Design review of a minibinder against an alphaproteobacterial metal-binding protein

The target was a metal-binding protein from Alphaproteobacteria, or possibly one domain of it.

Target sequence: MSAPEPAAVELLVCTTCKRRQPADPDAPRPGSLLHDAVRAHGLPEGVRLVPVECLSACSSGCTVALRGPGRWTYVYGNLDETTGAPIIAEGARAYRDAPDGLVPWRQRPEHFRKNCIARIPPMEALK

Starting binder sequence: GKRFFIFRVRVKDPSVFREIFNAFEELAKEDGIEIVDVYEKDNVLLIVVPVDDEEKMENVAVRFYNYLKENLGKEIEGFQIIMKYIEER

A model of the two together, with the target as the first chain:
Amino acid sequence: MSAPEPAAVELLVCTTCKRRQPADPDAPRPGSLLHDAVRAHGLPEGVRLVPVECLSACSSGCTVALRGPGRWTYVYGNLDETTGAPIIAEGARAYRDAPDGLVPWRQRPEHFRKNCIARIPPMEALK
Amino acid sequence: GKRFFIFRVRVKDPSVFREIFNAFEELAKEDGIEIVDVYEKDNVLLIVVPVDDEEKMENVAVRFYNYLKENLGKEIEGFQIIMKYIEER
């Protein structure tokens, strides 16, 4: 029984993000579409999908983050809701497999290499 | 415009800023990394470097953080690296 085996890592998806050029103001938000696309695509075992509210990244495209215990946290932007899910799944798998979250550079999706907005070290030992 | 990495370090006591900057400066010199600007406000030190070789910069960032954790860990309250796009004159 491993009920509290929480996902080793989390993928946060901002569900309120907009793209720079919305075609229809009444359409579902790109971030919500990305979230649903990631859910439908599926994430590797050990990666939990977590929807969050974006604070105001209308011009940044869709934003996601990867975090986990003992791992550096990475924030990525400019994701496209129609093509992002497989990129995110690939990147999340590599991140899950890196105990400190520091995925070798050549093993990162090209999008992640070019669109990293922030890097935050693990919160552990600094206390 | 140009992209920059901004190392943002929050500390308990700003008197350690000199030591923190000196440590970063030694790492930057070893790897040929230019420091464009340094800014101190309250308990936060900002070190600005250009994004030239992101892989190299990330490796330096990890070494810098590990140094701070091992030598000044009780002083460090926050650390993050932000990438910013900044217009040039």

The site on the target comprised a strand from Cys116 to Ile120, the stretch that follows it through Leu126, and nearby residues including Trp72, Tyr74, Leu102, Trp105 and Arg108. The 89-residue binder faced it mainly with its second helix and fourth strand. All structures were computed, and every verdict on binding was a prediction from a modeled interface rather than a measurement.

1. E55L replaced a glutamate in the binder's second helix that rested against target Trp105. Its predicted effect on binding was unfavorable, and the starting design remained the current lead. The variant could not be placed reliably on the target, so there were no contacts to explain the loss.

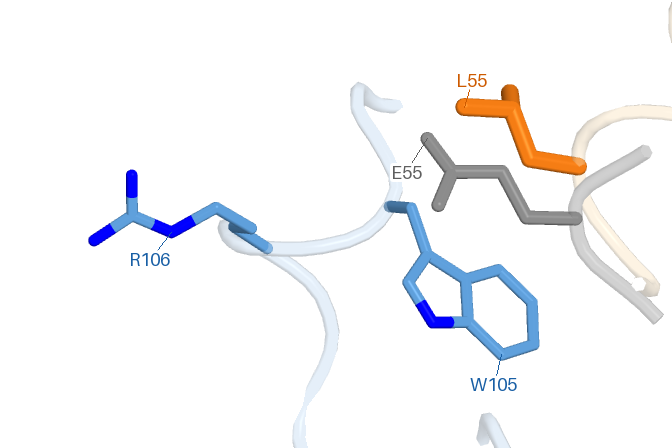
E55L beside target Trp105 and Arg106, with the old side chain in gray, the new one in orange and target residues in blue. The close-ups each come from a single predicted structure, whose polar contacts are dashed; the text goes by what most predictions agree on, which may be fewer bonds.

2. M83T changed a fourth-strand methionine whose backbone hydrogen-bonded to that of target Ile117. The sequence containing it was predicted to bind far more tightly and became the current lead. Thr83 kept the backbone pairing and added hydrogen bonds to target Arg119 and the backbone of target Cys116, while binder Ile81 gained contact with target Trp72. Threonine probably helped because it suits a strand and places a hydroxyl close to the paired backbones.

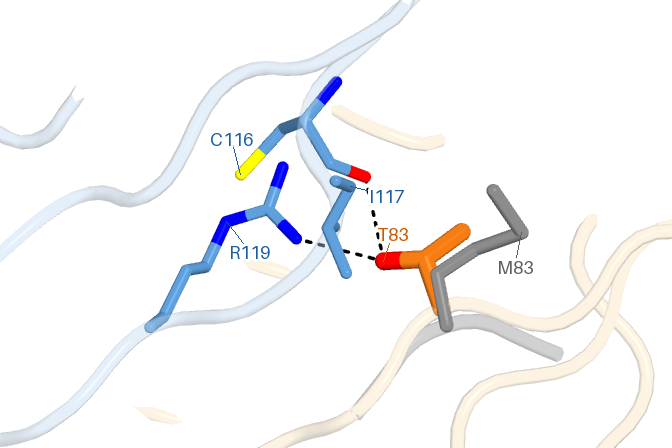
M83T with target Cys116, Ile117 and Arg119.

3. E58Q+Q80E altered second-helix Glu58, which formed salt bridges with target Arg108 and Arg119 and a hydrogen bond with target Tyr74, and fourth-strand Gln80, which only grazed target Arg119 and Ile120. Against the current lead, the variant ranked far lower for predicted binding. Gln58 retained only the hydrogen bond, Glu80 stayed peripheral, and binder Ile81 lost contact with target Trp72. Removing the charge that paired with the arginines was the likely cause, although neither mutation was tested alone.

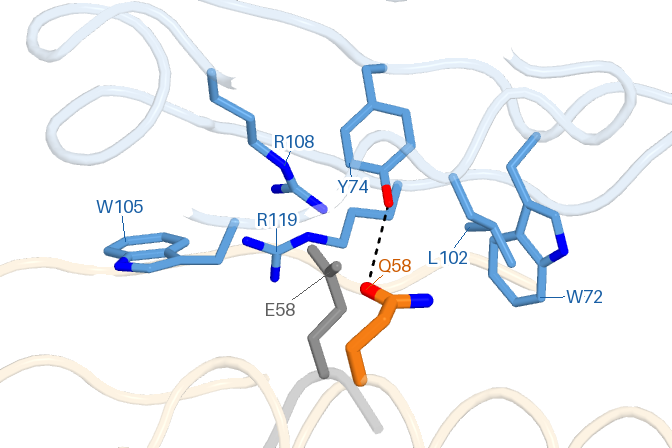
E58Q among target residues including Tyr74, Arg108 and Arg119.

4. V62I+F79M changed second-helix Val62, which lay against target Trp72 and Leu102, and fourth-strand Phe79, which lay against target Pro121. Predicted affinity was higher, and both mutations joined M83T in the current lead. The new side chains kept the same partners, and binder Tyr65 gained packing against target Pro122. The larger isoleucine or the more flexible methionine may have fitted this hydrophobic surface better, but their contributions could not be separated.

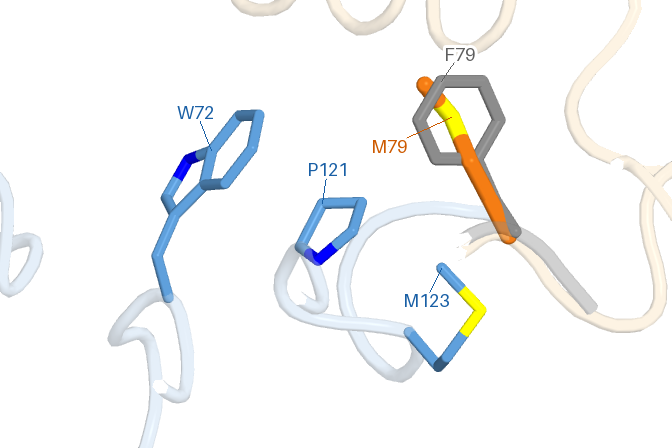
F79M with target Trp72, Pro121 and Met123.

5. E58F put an aromatic ring in place of the binder glutamate that engaged target Tyr74, Arg108 and Arg119. In predicted binding it lost to the current lead by a wide margin. No dependable bound arrangement emerged. As with glutamine in round 3, the replacement had no negative charge to offer the arginines, which plausibly accounted for both results.

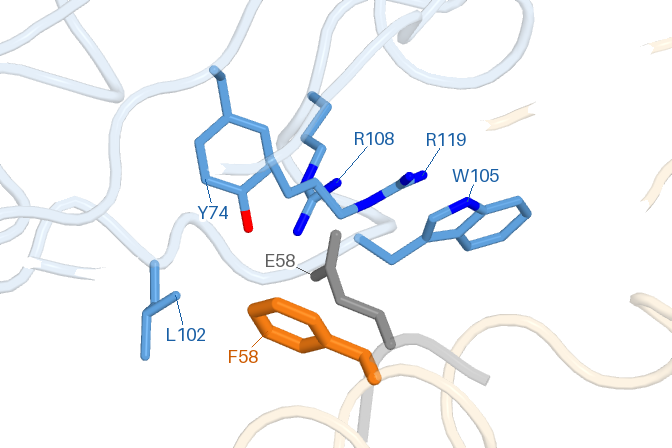
E58F with target Tyr74, Leu102, Trp105, Arg108 and Arg119.

6. E77K reversed the charge of a fourth-strand residue that only brushed target Met123. The computed verdict was a roughly equivalent binder, and the current lead stood. Lys77 was just as marginal, suggesting that neither charge had a useful partner there.

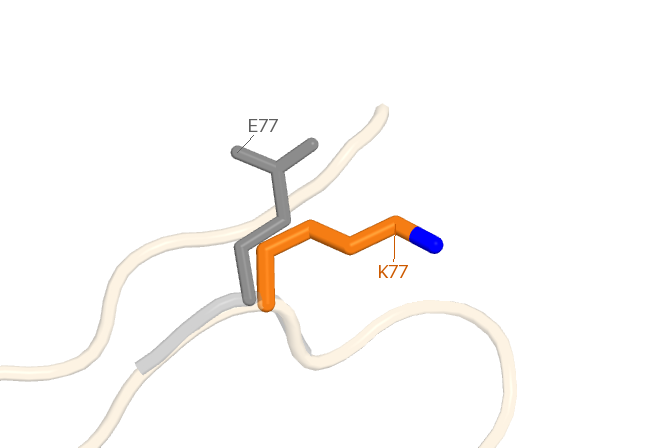
E77K, with no target residue near enough to be drawn.

7. N66R+I81V changed second-helix Asn66, which had no lasting target contact, and fourth-strand Ile81, which leaned on target Trp72 and Arg119 and paired with the latter's backbone. The predicted effect was unfavorable, and the pair was dropped. Arg66 found no stable partner, while Val81 held on to target Arg119 but lost Trp72. Binder Glu58 shifted its packing from target Tyr74 to Trp105, and binder Lys69 came away from target Leu126. These scattered losses may have added up, but neither mutation could be blamed individually.

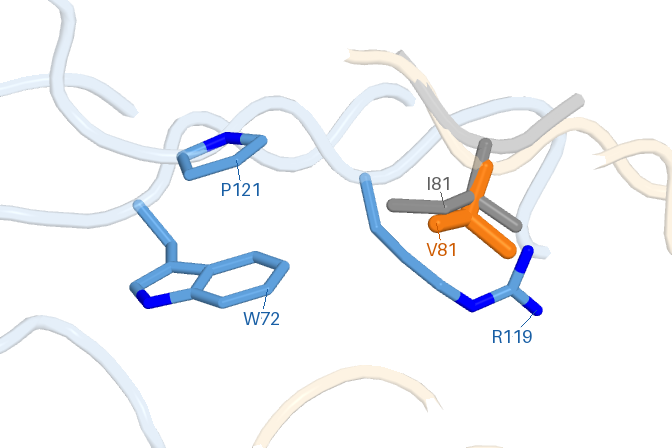
I81V with target Trp72, Arg119 and Pro121.

8. E19R reversed a charge in the binder's first helix, at a position with no persistent target contact. The resulting sequence was expected to bind about as tightly as the current lead and was not kept. Arg19 also stayed off the target, which probably explained the indifference.

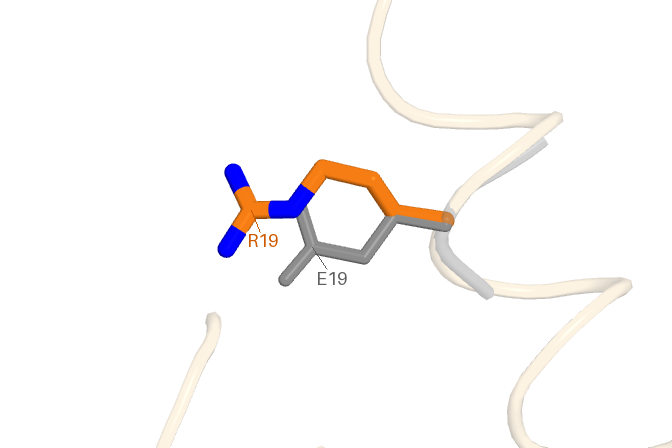
E19R, with no target residue within drawing range.

9. Q80I+I81R changed adjacent fourth-strand residues: Gln80, at the fringe of target Arg119 and Ile120, and Ile81, seated against target Trp72 and Arg119. Compared with the current lead, the variant ranked far lower for modeled binding. Its position on the target was uncertain. An arginine at binder position 81 would bring positive charge beside target Arg119 and remove a compact hydrophobic contact, a plausible cause, though Q80I may have contributed.

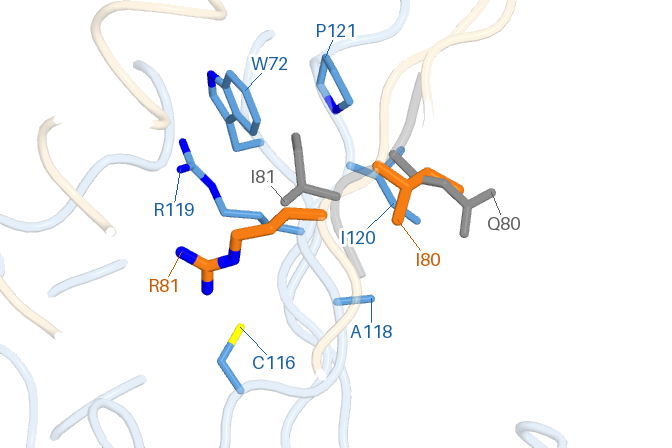
Q80I+I81R with target Trp72 and nearby residues including Arg119, Ile120 and Pro121.

10. M57A+I81V shortened second-helix Met57, which made no consistent target contact, and Ile81, the binder's strand contact with target Trp72 and Arg119. Predicted affinity was similar, and the current lead was retained. Ala57 stayed out of the interface, Val81 kept only its backbone pairing, and binder Arg3 gained a hydrogen bond to the backbone of target Lys114. Valine was thus tolerable in this setting, hinting that the loss in round 7 involved N66R or the combination.

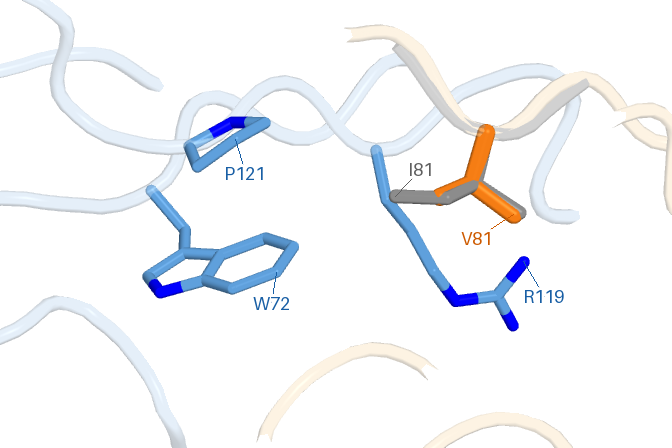
I81V near target Trp72, Arg119 and Pro121.

11. A61S added a hydroxyl to a second-helix residue in faint contact with target Trp72. The prediction amounted to a draw, so the mutation was left behind. Ser61 remained marginal. Elsewhere, binder Arg3 and Ile81 gained hydrogen bonds with target Lys114 and Arg119, respectively, and binder Glu58 traded packing on target Tyr74 for Trp105, apparently without net benefit.

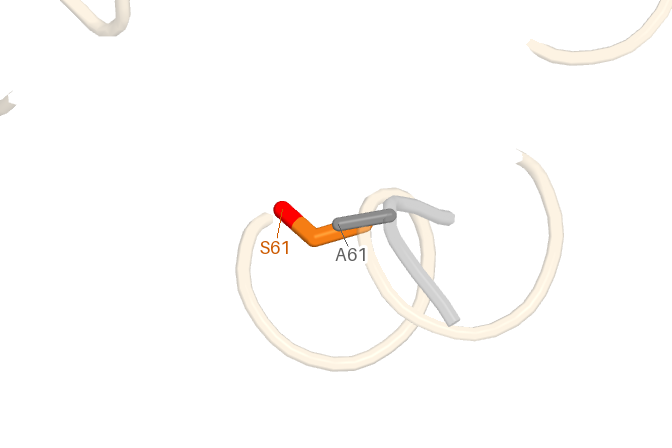
A61S, with no target residue close enough to appear.

12. K74H replaced a lysine late in the binder's second helix that skimmed target Leu126. The variant was judged an equivalent binder in the prediction and was not adopted. His74 formed a backbone-to-backbone hydrogen bond with target Lys127. That residue ends the target chain, where mobility may make such a bond worth little.

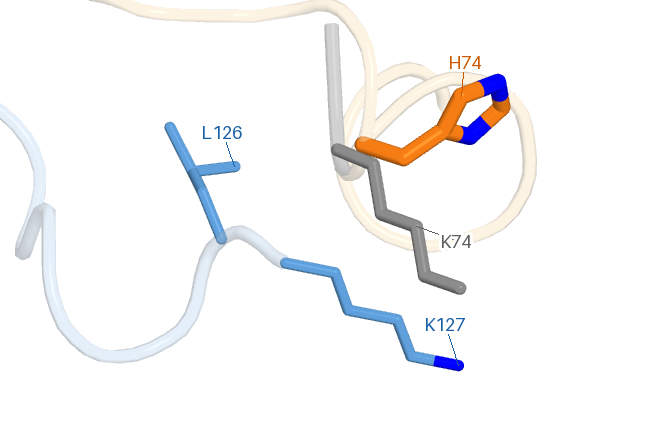
K74H with target Leu126 and Lys127.

13. E77F placed an aromatic ring at the fourth-strand position where glutamate scarcely reached target Met123. The modeled effect on binding was neutral, leaving the current lead in place. Phe77 hardly engaged the methionine either, although binder Ile81 gained contact with target Pro121. Together with round 6, this suggested a position too peripheral for charge or size to matter much.

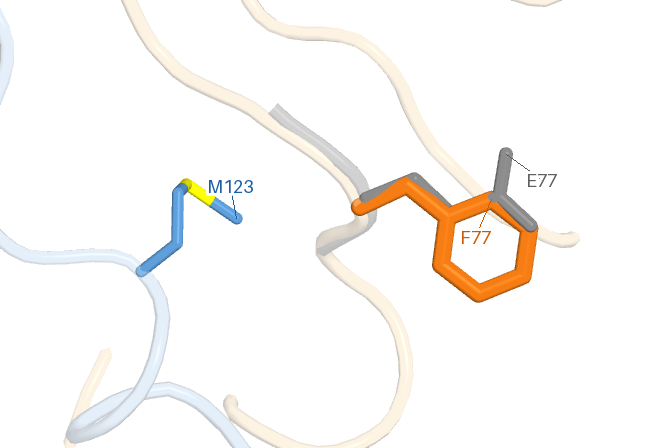
E77F beside target Met123.

14. G73P+E75L altered the end of the second helix, where Gly73 lightly touched target Leu126 and Glu75 had no regular target partner. This sequence was predicted to bind with essentially unchanged tightness and was set aside. Pro73 made only glancing contact with target Ala125 through Lys127, Leu75 remained unengaged, and binder Lys69 lost its packing against target Leu126. The added nonpolar surface probably buried too little to help.

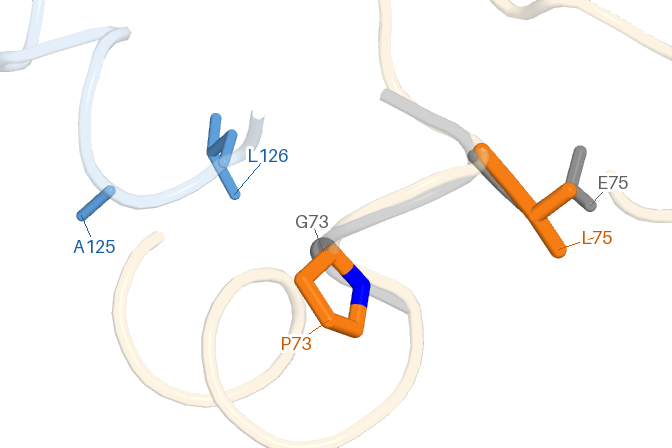
G73P+E75L with target Ala125 and Leu126.

15. E54D+E55P changed two glutamates early in the second helix, both resting on target Trp105, with Glu54 also salt-bridged to target Arg119. The variant ranked about level with the current lead for predicted binding and did not replace it. Asp54 and Pro55 preserved those interactions, and binder Tyr85 gained a hydrogen bond to the backbone of target Lys114. Aspartate kept the charge, and proline is often accommodated near a helix's start. Loss of the acid at position 55 therefore seemed an insufficient explanation for round 1.

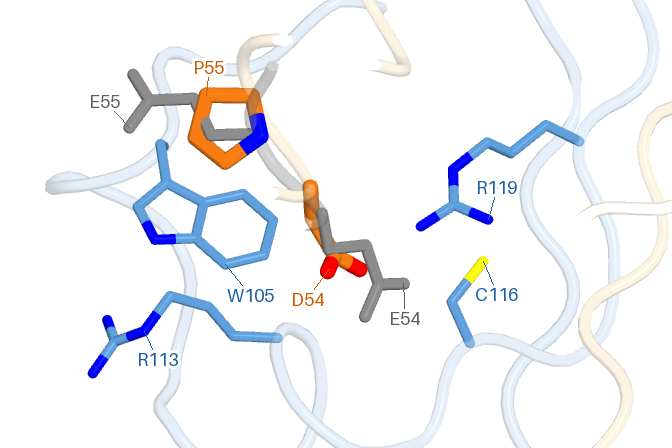
E54D+E55P with target Trp105, Arg113, Cys116 and Arg119.

16. Y65R+I76Y replaced second-helix Tyr65, which nestled among target Trp72, Pro121, Pro122 and Leu126 and hydrogen-bonded to the Pro122 backbone, and loop residue Ile76, which contacted target Leu126. Predicted affinity was far lower than that of the current lead. Modeling gave no trustworthy complex. Exchanging an aromatic ring for a charge in this hydrophobic patch was a likely cause, but crowding by the tyrosine at binder position 76 could not be excluded.

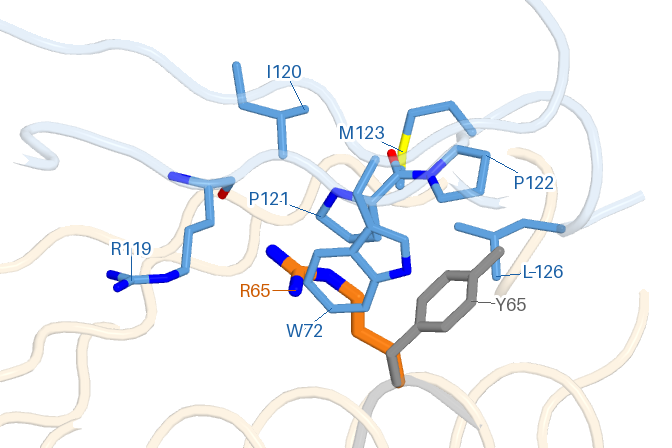
Y65R, overlaid on the earlier design's pose, with target residues including Trp72, Pro121, Pro122 and Leu126.

The best design overall came from round 4 and carried V62I+F79M+M83T. It was predicted to bind far better than the starting design, and its interface was modeled with confidence.

Final binder sequence: GKRFFIFRVRVKDPSVFREIFNAFEELAKEDGIEIVDVYEKDNVLLIVVPVDDEEKMENVAIRFYNYLKENLGKEIEGMQIITKYIEER

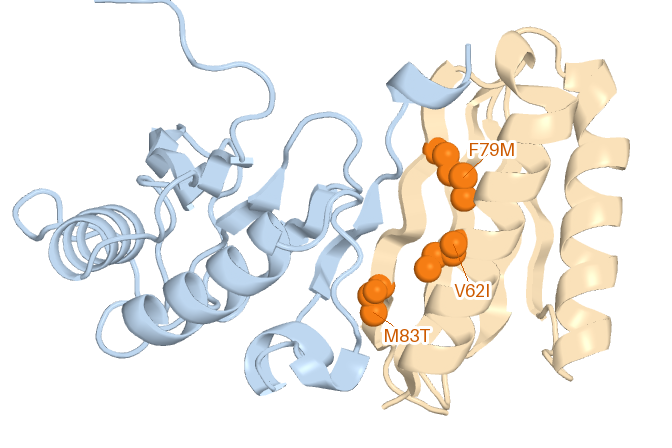
The final complex, with the target in pale blue, the binder in pale orange and the side chains changed by V62I+F79M+M83T as orange spheres.

The predictions favored a binder that combined strand pairing, acidic side chains and hydrophobic packing. On the binder's fourth strand, Ile81 and Thr83 paired with the backbones of target Arg119 and Ile117. Position 83 benefited from a small side chain able to hydrogen-bond, the only gain traced to a single mutation, while a branched hydrophobic residue appeared to suit position 81. On the second helix, Glu58 met target Arg108 and Arg119, and either acid at position 54 could pair with target Arg119. Binder Ile62, Tyr65, Ile76 and Met79 covered the nonpolar surface formed by target Trp72, Leu102, Pro121 and Leu126.

The predictions disfavored removing the acid at binder position 58 and placing leucine at 55. They also went against variants with arginine at 65, 66 or 81, although each of those carried a second mutation. The substitutions tried at binder positions 19, 57, 61, 73 to 75 and 77 brought no clear predicted gain, and the improvements came from refining residues already in contact with the target.